Q: The target is the CutA1 divalent ion tolerance protein from Methanococcus voltae: MILIYSTFPSLNSAKSISELLLEKKLIFCANFWEHNSLYLGKTSDTLDYNEKILKNMDDGNSQIITSYEVGVVYKTSSKNWNELCNLFSEIHPYSTPILLKINVEELNSEFKEHLSNYGFK

The starting minibinder is: QKLLKEYREAVRIAIKIRKTAKKKKDDDDDGDEKYQERLDIGEYIIRQFVKNGGMTEEQGEQLIDAFEQGYSAEELYALAQ

Here is the predicted structure of the unmutated complex.
């Protein structure tokens, strides 16, 4: 079993893409939540989606960006990782989305059995 | 409005999917078969945005038809008006 973390610009994009992945049986579950982000950007970058400049940095080339986003965690089998990466390169709204693979060392046996009933391990 | 924002997001995603599918069609040996599969995924995403964003089924069908015909981003946005 693995978890995959990504972020989306809206609830609608997170939900719509999660529904596709569930229908293809590439994930067992998607958990998502709205949040705000702070991160580095360049002053030469074009703002996108919900991005706003919070602060210009003293170096004249950097800025702190604030944005509204939707975080998502997928529960799935490690065998689906490559296919999910390929699919996300085609359909994810962001130009350079994050996909973090997190290996699950252990999980409770009851949930492990539940996953196996749906073909996930 | 909120609805117009969701429509524009659907258009942006649809355009990205089509651009990626066209690029891979030119690069891959079996690109023609995979091209249609990628467009089918694009139509699915548009349909989910229509349902989740509260657009009418008529607006969704018009958007999907225009997407299949290769309408530009500007032309797709114009359908929302």
């Amino acid at each position: 079993m693995i978890l995959i973390y990504s972020t989306f610009p809206s609830l609608n994009s997170a939900k719509s893409i999660s529904e596709l992945l569930l229908e293809k049986k590439l994930i067992f579950c998607a958990n998502f939540w709205e949040h705000n982000s702070l991160y580095l950007g360049k002053t030469s970058d074009t703002l996108d989606y919900n991005e706003k400049i919070l602060k210009n940095m003293d170096d004249g080339n950097s800025q702190i960006i604030t944005s509204y986003e939707v975080g998502v965690v997928y529960k799935t089998s490690s065998k689906n990782w490559n296919e999910l990466c390929n699919l996300f390169s085609e359909i994810h709204p962001y130009s350079t989305p994050i996909l973090l693979k997190i290996n699950v060392e252990e999980l409770n046996s009851e949930f492990k059995e539940h996953l196996s009933n749906y073909g996930f391990k | 409005q909120k609805l117009l924002k969701e429509y524009r997001e659907a258009v942006r995603i649809a355009i990205k999917i089509r651009k990626t599918a066209k690029k891979k069609k030119d690069d891959d040996d079996d690109g023609d078969e995979k091209y249609q599969e990628r467009l089918d995924i694009g139509e699915y995403i548009i349909r989910q945005f229509v349902k989740n964003g509260g657009m009418t089924e008529e607006q969704g069908e018009q958007l999907i038809d225009a997407f299949e015909q290769g309408y530009s981003a500007e032309e797709l946005y114009a359908l929302a008006q």

A: Every structure and outcome here is a computed prediction, untested by experiment.

Q: The first candidate has Lys16→Leu and Phe49→Glu. Binder Lys16 hydrogen-bonds to the target's backbone at His92 and Tyr94, and Phe49 rests against target Asn12, Ser13 and Ser16. I need something at least as good as the parent, the best design so far. Does this clear that bar?

A: No, it is predicted to fall far short, with no reliable pose. Leucine cannot make lysine's hydrogen bonds, and glutamate puts charge on a neutral patch; either could be responsible.

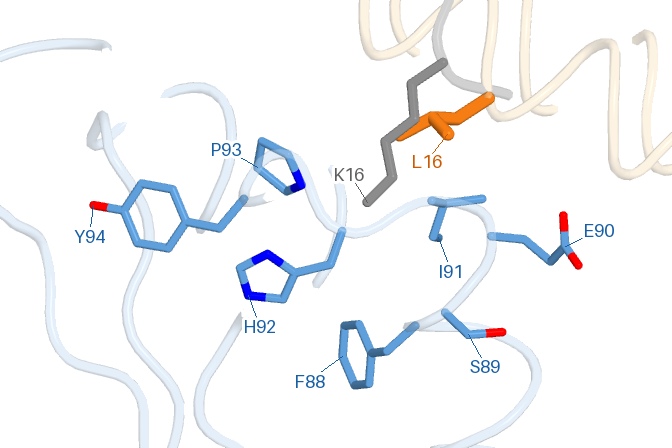
Lys16→Leu near target His92 and Tyr94, with the old side chain gray, the new one orange and the target blue. Here and below, any dashes link polar atoms that lie close in one sampled model; the description keeps to bonds found in a majority of the models.

Q: Glu6→Arg, Arg38→Tyr and Phe49→Leu: keep or toss? Glu6 grazes target Asn12, Arg38 forms a salt bridge with target Glu90, and Phe49 covers the Asn12 patch.

A: Toss; predicted binding worsens greatly, and the placement is uncertain. Losing the salt bridge may matter, but the effects cannot be separated.

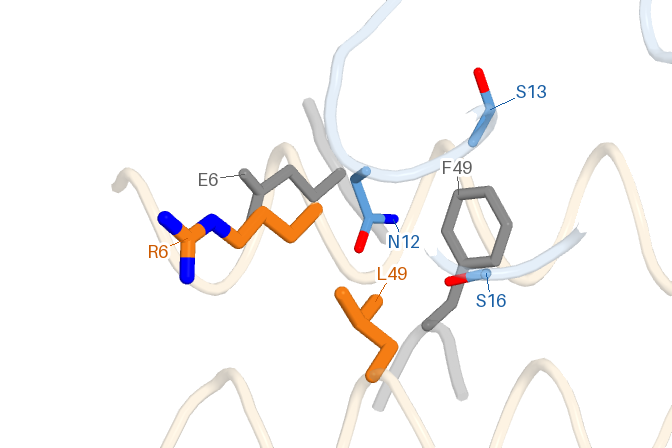
Phe49→Leu and Glu6→Arg beside target Asn12, Ser13 and Ser16.

Q: Binder Lys24 also pairs with target Glu90, while Ile41 brushes target Leu20, Lys24, Leu87 and Ile91. With Lys24→Glu and Ile41→Tyr, should we expect improvement?

A: No, expect a decline, with no dependable pose. Glutamate may repel Glu90, and tyrosine may be too bulky for that mostly hydrophobic spot.

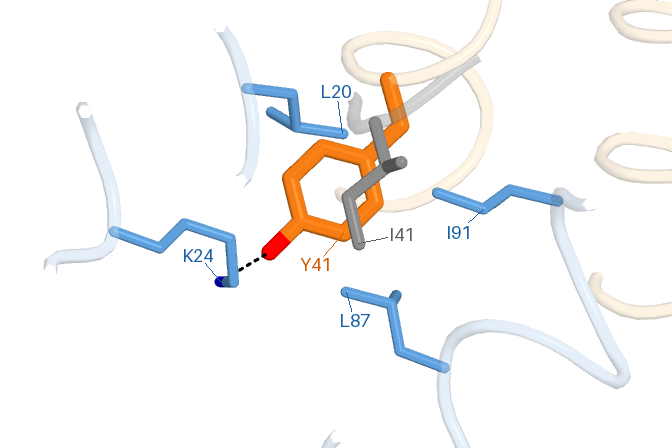
Ile41→Tyr among target Leu20, Lys24, Leu87 and Ile91.

Q: Do Lys16→Asn, Tyr44→Ile and Ile45→Ala clear the bar? Lys16 reaches the target's His92 loop, Tyr44 lies on target Leu20 and hydrogen-bonds to Glu23, and Ile45 touches target Ile17.

A: No, the prediction falls far below it and leaves the pose unresolved. All three side chains shrink, probably sacrificing reach and packing.

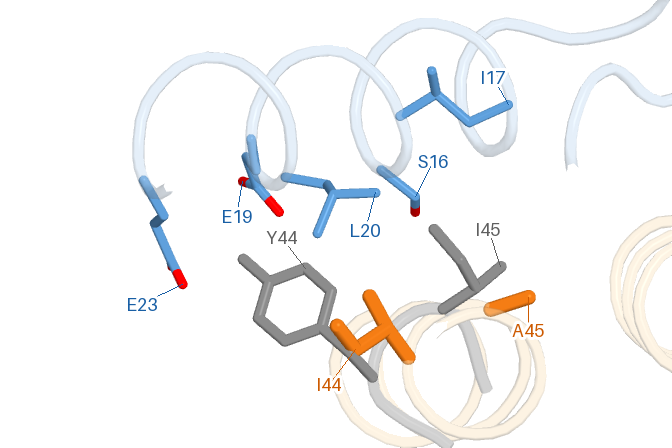
Tyr44→Ile and Ile45→Ala, overlaid on the parent's pose, near target Ile17, Leu20 and Glu23.

Q: Lys24→Leu and Asn52→Asp: keep or toss? Binder Lys24 pairs with Glu90; Asn52 touches target Lys15 and hydrogen-bonds to Ser16.

A: Toss; modelled binding worsens, and no trustworthy pose emerges. Leucine cannot form the salt bridge, and aspartate might be repelled by nearby target Glu19.

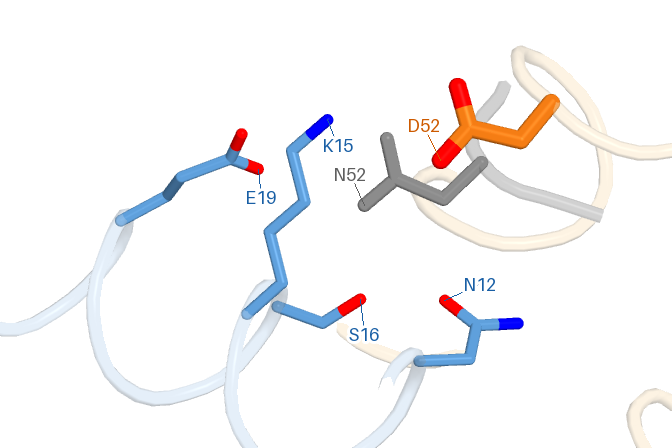
Asn52→Asp, overlaid on the parent's pose, near target Lys15, Ser16 and Glu19.

Q: If we introduce only Phe49→Tyr, where the ring meets target Asn12, Ser13 and Ser16, should we expect improvement?

A: Yes, a large improvement is expected, and this becomes the parent. Tyrosine retains that packing and adds a hydrogen bond to Ser13's backbone, so its hydroxyl plausibly suits this polar surface. Meanwhile, binder Tyr44 trades its bond to Glu23 for one to target Glu19's backbone.

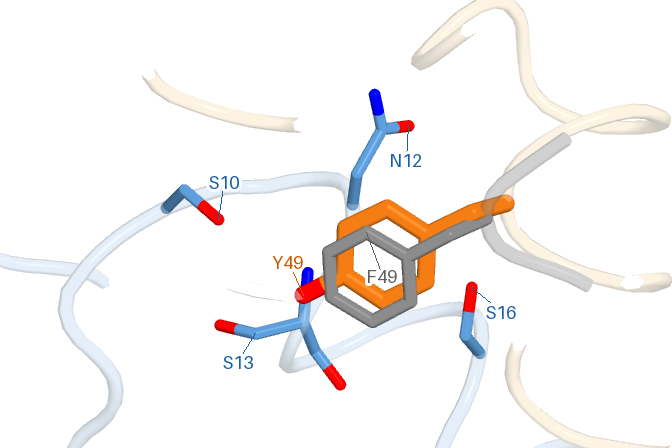
Phe49→Tyr against target Asn12, Ser13 and Ser16.

Q: Does a candidate with Glu9→Lys, Ile17→Phe and Ile45→Val measure up? Glu9 hydrogen-bonds to target Ser10, binder Ile17 sits on target Ile91, and Ile45 lightly contacts target Leu20, Ile91 and their neighbours.

A: No, it is predicted to be far weaker and cannot be placed reliably. The charge reversal may disrupt the Ser10 bond, or the resized hydrophobic residues may fit poorly around Ile91.

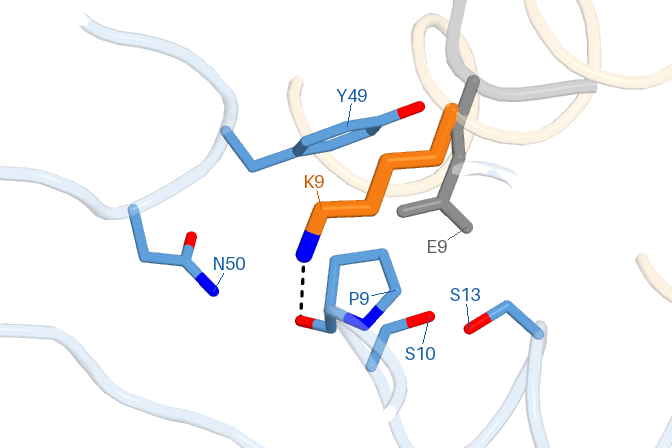
Glu9→Lys near target Ser10, Tyr49 and Asn50.

Q: Gln1→Ser and Arg38→Met: keep or toss? Gln1 has no lasting target contact; Arg38 pairs with Glu90.

A: Toss; predicted binding drops sharply. Ser1 stays clear of the target, while Met38 touches Glu90 without a salt bridge. That missing charge is the likelier cause, though it is not isolated.

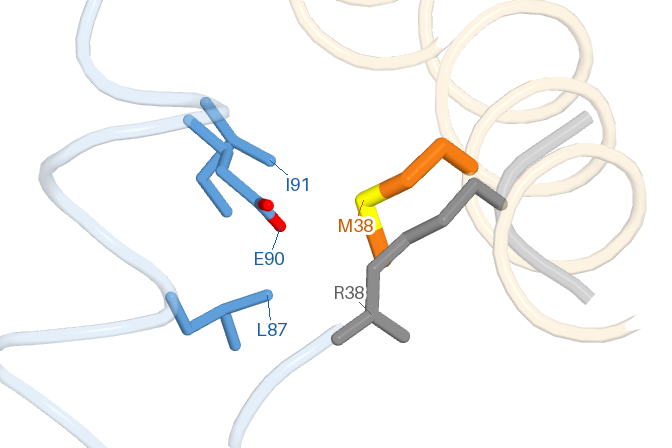
Arg38→Met beside target Leu87, Glu90 and Ile91.

Q: Should we expect a gain from Ile17→Val and Gln48→Ala? Binder Ile17 contacts Ile91, and Gln48 lies against target Ser16 and Glu19.

A: No, expect a steep decline. Val17 still meets Ile91 and Ala48 only Ser16, while binder Ile41 loses its packing on target Leu20 and Lys24. Trimming both may loosen the fit.

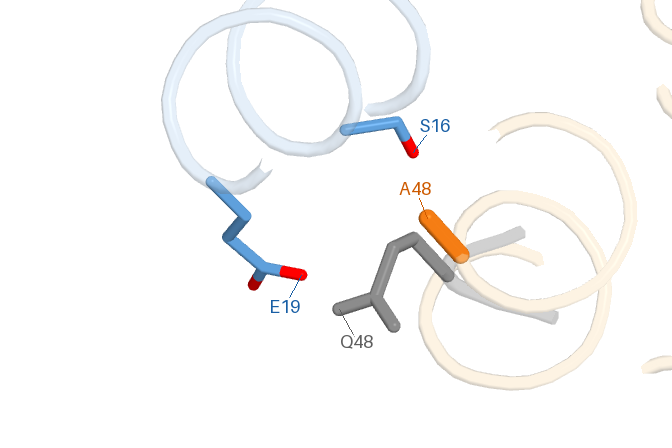
Gln48→Ala beside target Ser16 and Glu19.

Q: Do Gln48→Ala, Tyr49→Leu and Lys51→Arg clear the bar? Gln48 touches Ser16 and Glu19, binder Tyr49 covers the Asn12 patch and bonds to Ser13, and Lys51 forms a salt bridge with Glu19.

A: Yes, the candidate is predicted to surpass the parent and replaces it. Ala48's backbone hydrogen-bonds to Ser16, Leu49's to Asn12 and Ser16, and Arg51 retains the salt bridge. Smaller side chains may let the binder's second helix settle closer. Ala48 and Leu49 each appeared in weaker candidates, so their accompanying substitutions seem to matter.

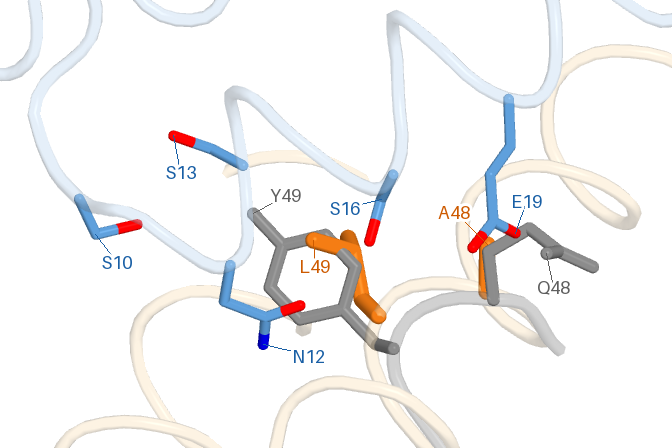
Tyr49→Leu and Gln48→Ala near target Asn12, Ser13, Ser16 and Glu19.

Q: Arg12→Phe, Thr20→Lys and Leu49→His: keep or toss? Arg12 pairs with target Asp48 and leans on target Tyr49, Thr20 touches Glu90, and Leu49 sits on the Asn12 patch.

A: Toss; computed binding is much worse. Phe12 meets target Pro93 instead, Lys20 bonds to target Ser89's backbone, and His49 loses Ser13 and the backbone bond to Ser16. The new contacts apparently cannot offset these losses and the missing salt bridge.

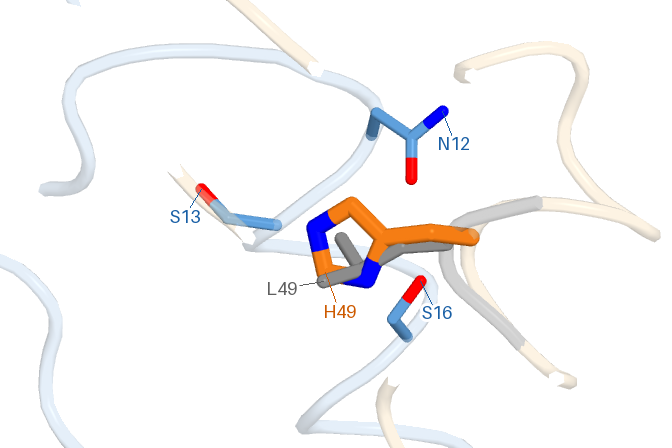
Leu49→His beside target Asn12, Ser13 and Ser16.

Q: Should Ile17→Asn, Ile45→Leu and Ala48→Val improve the binder? Binder Ile17 touches Ile91, Ile45 touches Leu20 and Ile91, and Ala48 nestles against Ser16.

A: No, expect a large decline and no credible pose. Asparagine brings polarity to a hydrophobic contact, while leucine's different branching or valine's bulk could prevent a close approach.

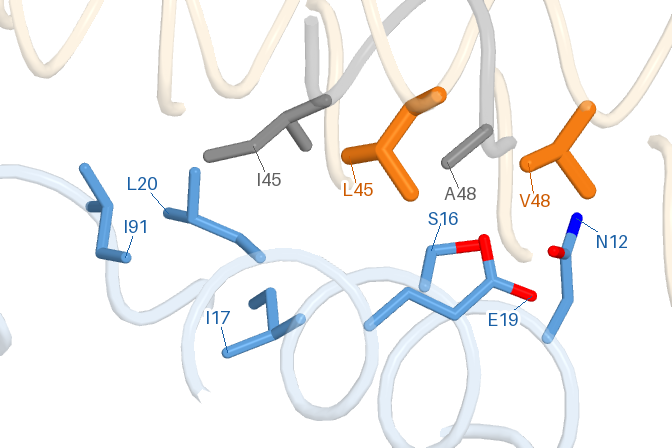
Ala48→Val and Ile45→Leu, overlaid on the parent's pose, near target Ser16, Leu20 and Ile91.

Q: Do Ile13→Thr, Arg38→Asp and Asn52→Lys at least match the parent? Ile13 rests on Pro93, Arg38 pairs with Glu90, and Asn52 touches Lys15 and bonds to Ser16 and Glu19.

A: No, the prediction falls far short, without a settled pose. Asp38 could repel Glu90, Lys52 could repel Lys15, and threonine offers Pro93 less hydrophobic surface.

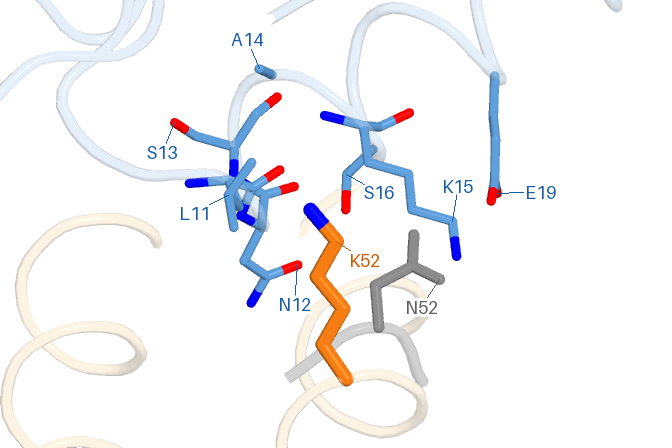
Asn52→Lys, overlaid on the parent's pose, near target Lys15, Ser16 and Glu19.

Q: Ile17→Arg alone, at the contact with target Ile91: keep or toss?

A: Toss; predicted binding worsens greatly, and the pose becomes unreliable. This substitution suffices by itself, probably because a long, charged side chain fits badly against Ile91. Phenylalanine, valine and asparagine here also came in weaker candidates, hinting that both shape and hydrophobicity matter.

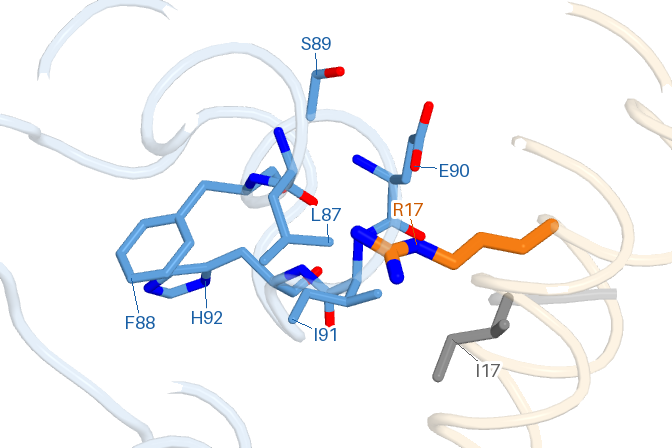
Ile17→Arg, overlaid on the parent's pose, near target Leu87, Glu90 and Ile91.

Q: Should we expect improvement from Leu49→Ile and Arg51→Asp? Leu49 contacts Asn12, Ser13 and Ser16, and Arg51 pairs with Glu19.

A: No, expect a severe decline. Ile49 touches only Asn12, without the backbone hydrogen bonds, and Asp51 has no stable target contact. Repulsion from Glu19 and isoleucine's branching near the backbone could both displace the helix.

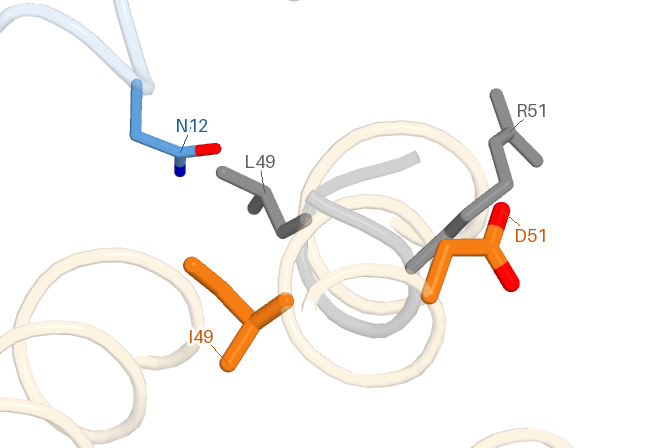
Leu49→Ile and Arg51→Asp near target Asn12, with the parent overlaid on the new pose.

Q: Do Leu3→Gln and Glu6→Asp clear the bar? Leu3 makes no lasting target contact, and Glu6 hydrogen-bonds to Asn12.

A: Yes, the candidate is predicted to surpass the parent, and both substitutions stay. Neither new residue holds a target contact, so the gain has no direct explanation. Elsewhere, binder Lys16 regains its bond to Tyr94's backbone, and Ile41 meets Leu87.

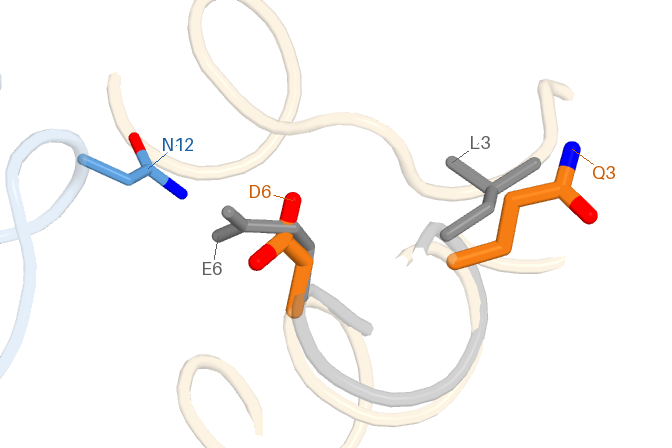
Glu6→Asp and Leu3→Gln, shown with target Asn12.

Q: Which design is best overall?

A: That last candidate, with a confidently modelled interface and predicted binding far better than the starting design's. It carries Leu3→Gln, Glu6→Asp, Phe49→Leu (by way of tyrosine), Gln48→Ala and Lys51→Arg.

Its sequence is: QKQLKDYREAVRIAIKIRKTAKKKKDDDDDGDEKYQERLDIGEYIIRALVRNGGMTEEQGEQLIDAFEQGYSAEELYALAQ

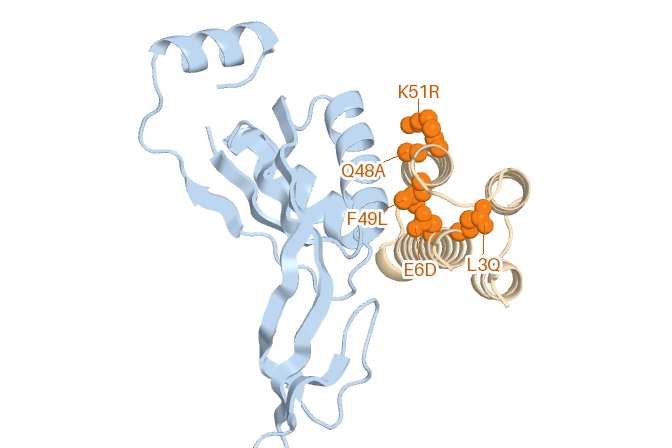
The final complex, with the target pale blue, the binder pale orange and side chains changed from the start as orange spheres.

Q: What does this target want from a binder?

A: The predictions favor a hydrophobic centre, with binder isoleucines 13, 17, 41 and 45 covering target Pro93, Ile91, Leu87 and Leu20, and Tyr44 alongside. Around it they favor positive side chains facing target acids: Arg12 with Asp48, Lys24 and Arg38 with Glu90, and Arg51 with Glu19. Binder Lys16 supplies hydrogen bonds to the backbone of His92 and Tyr94, Glu9 to Ser10, and Asn52 to Ser16 and Glu19.

Against target Asn12 and Ser16, they favor tyrosine over phenylalanine at binder position 49, and better still Leu49 combined with Ala48 and Arg51, where the binder's backbone makes hydrogen bonds.

They argue against arginine at position 17, resizing the central isoleucines, and removing or reversing the positive charges. Only the first of these warnings rests on a lone substitution; the others are inferred from combinations.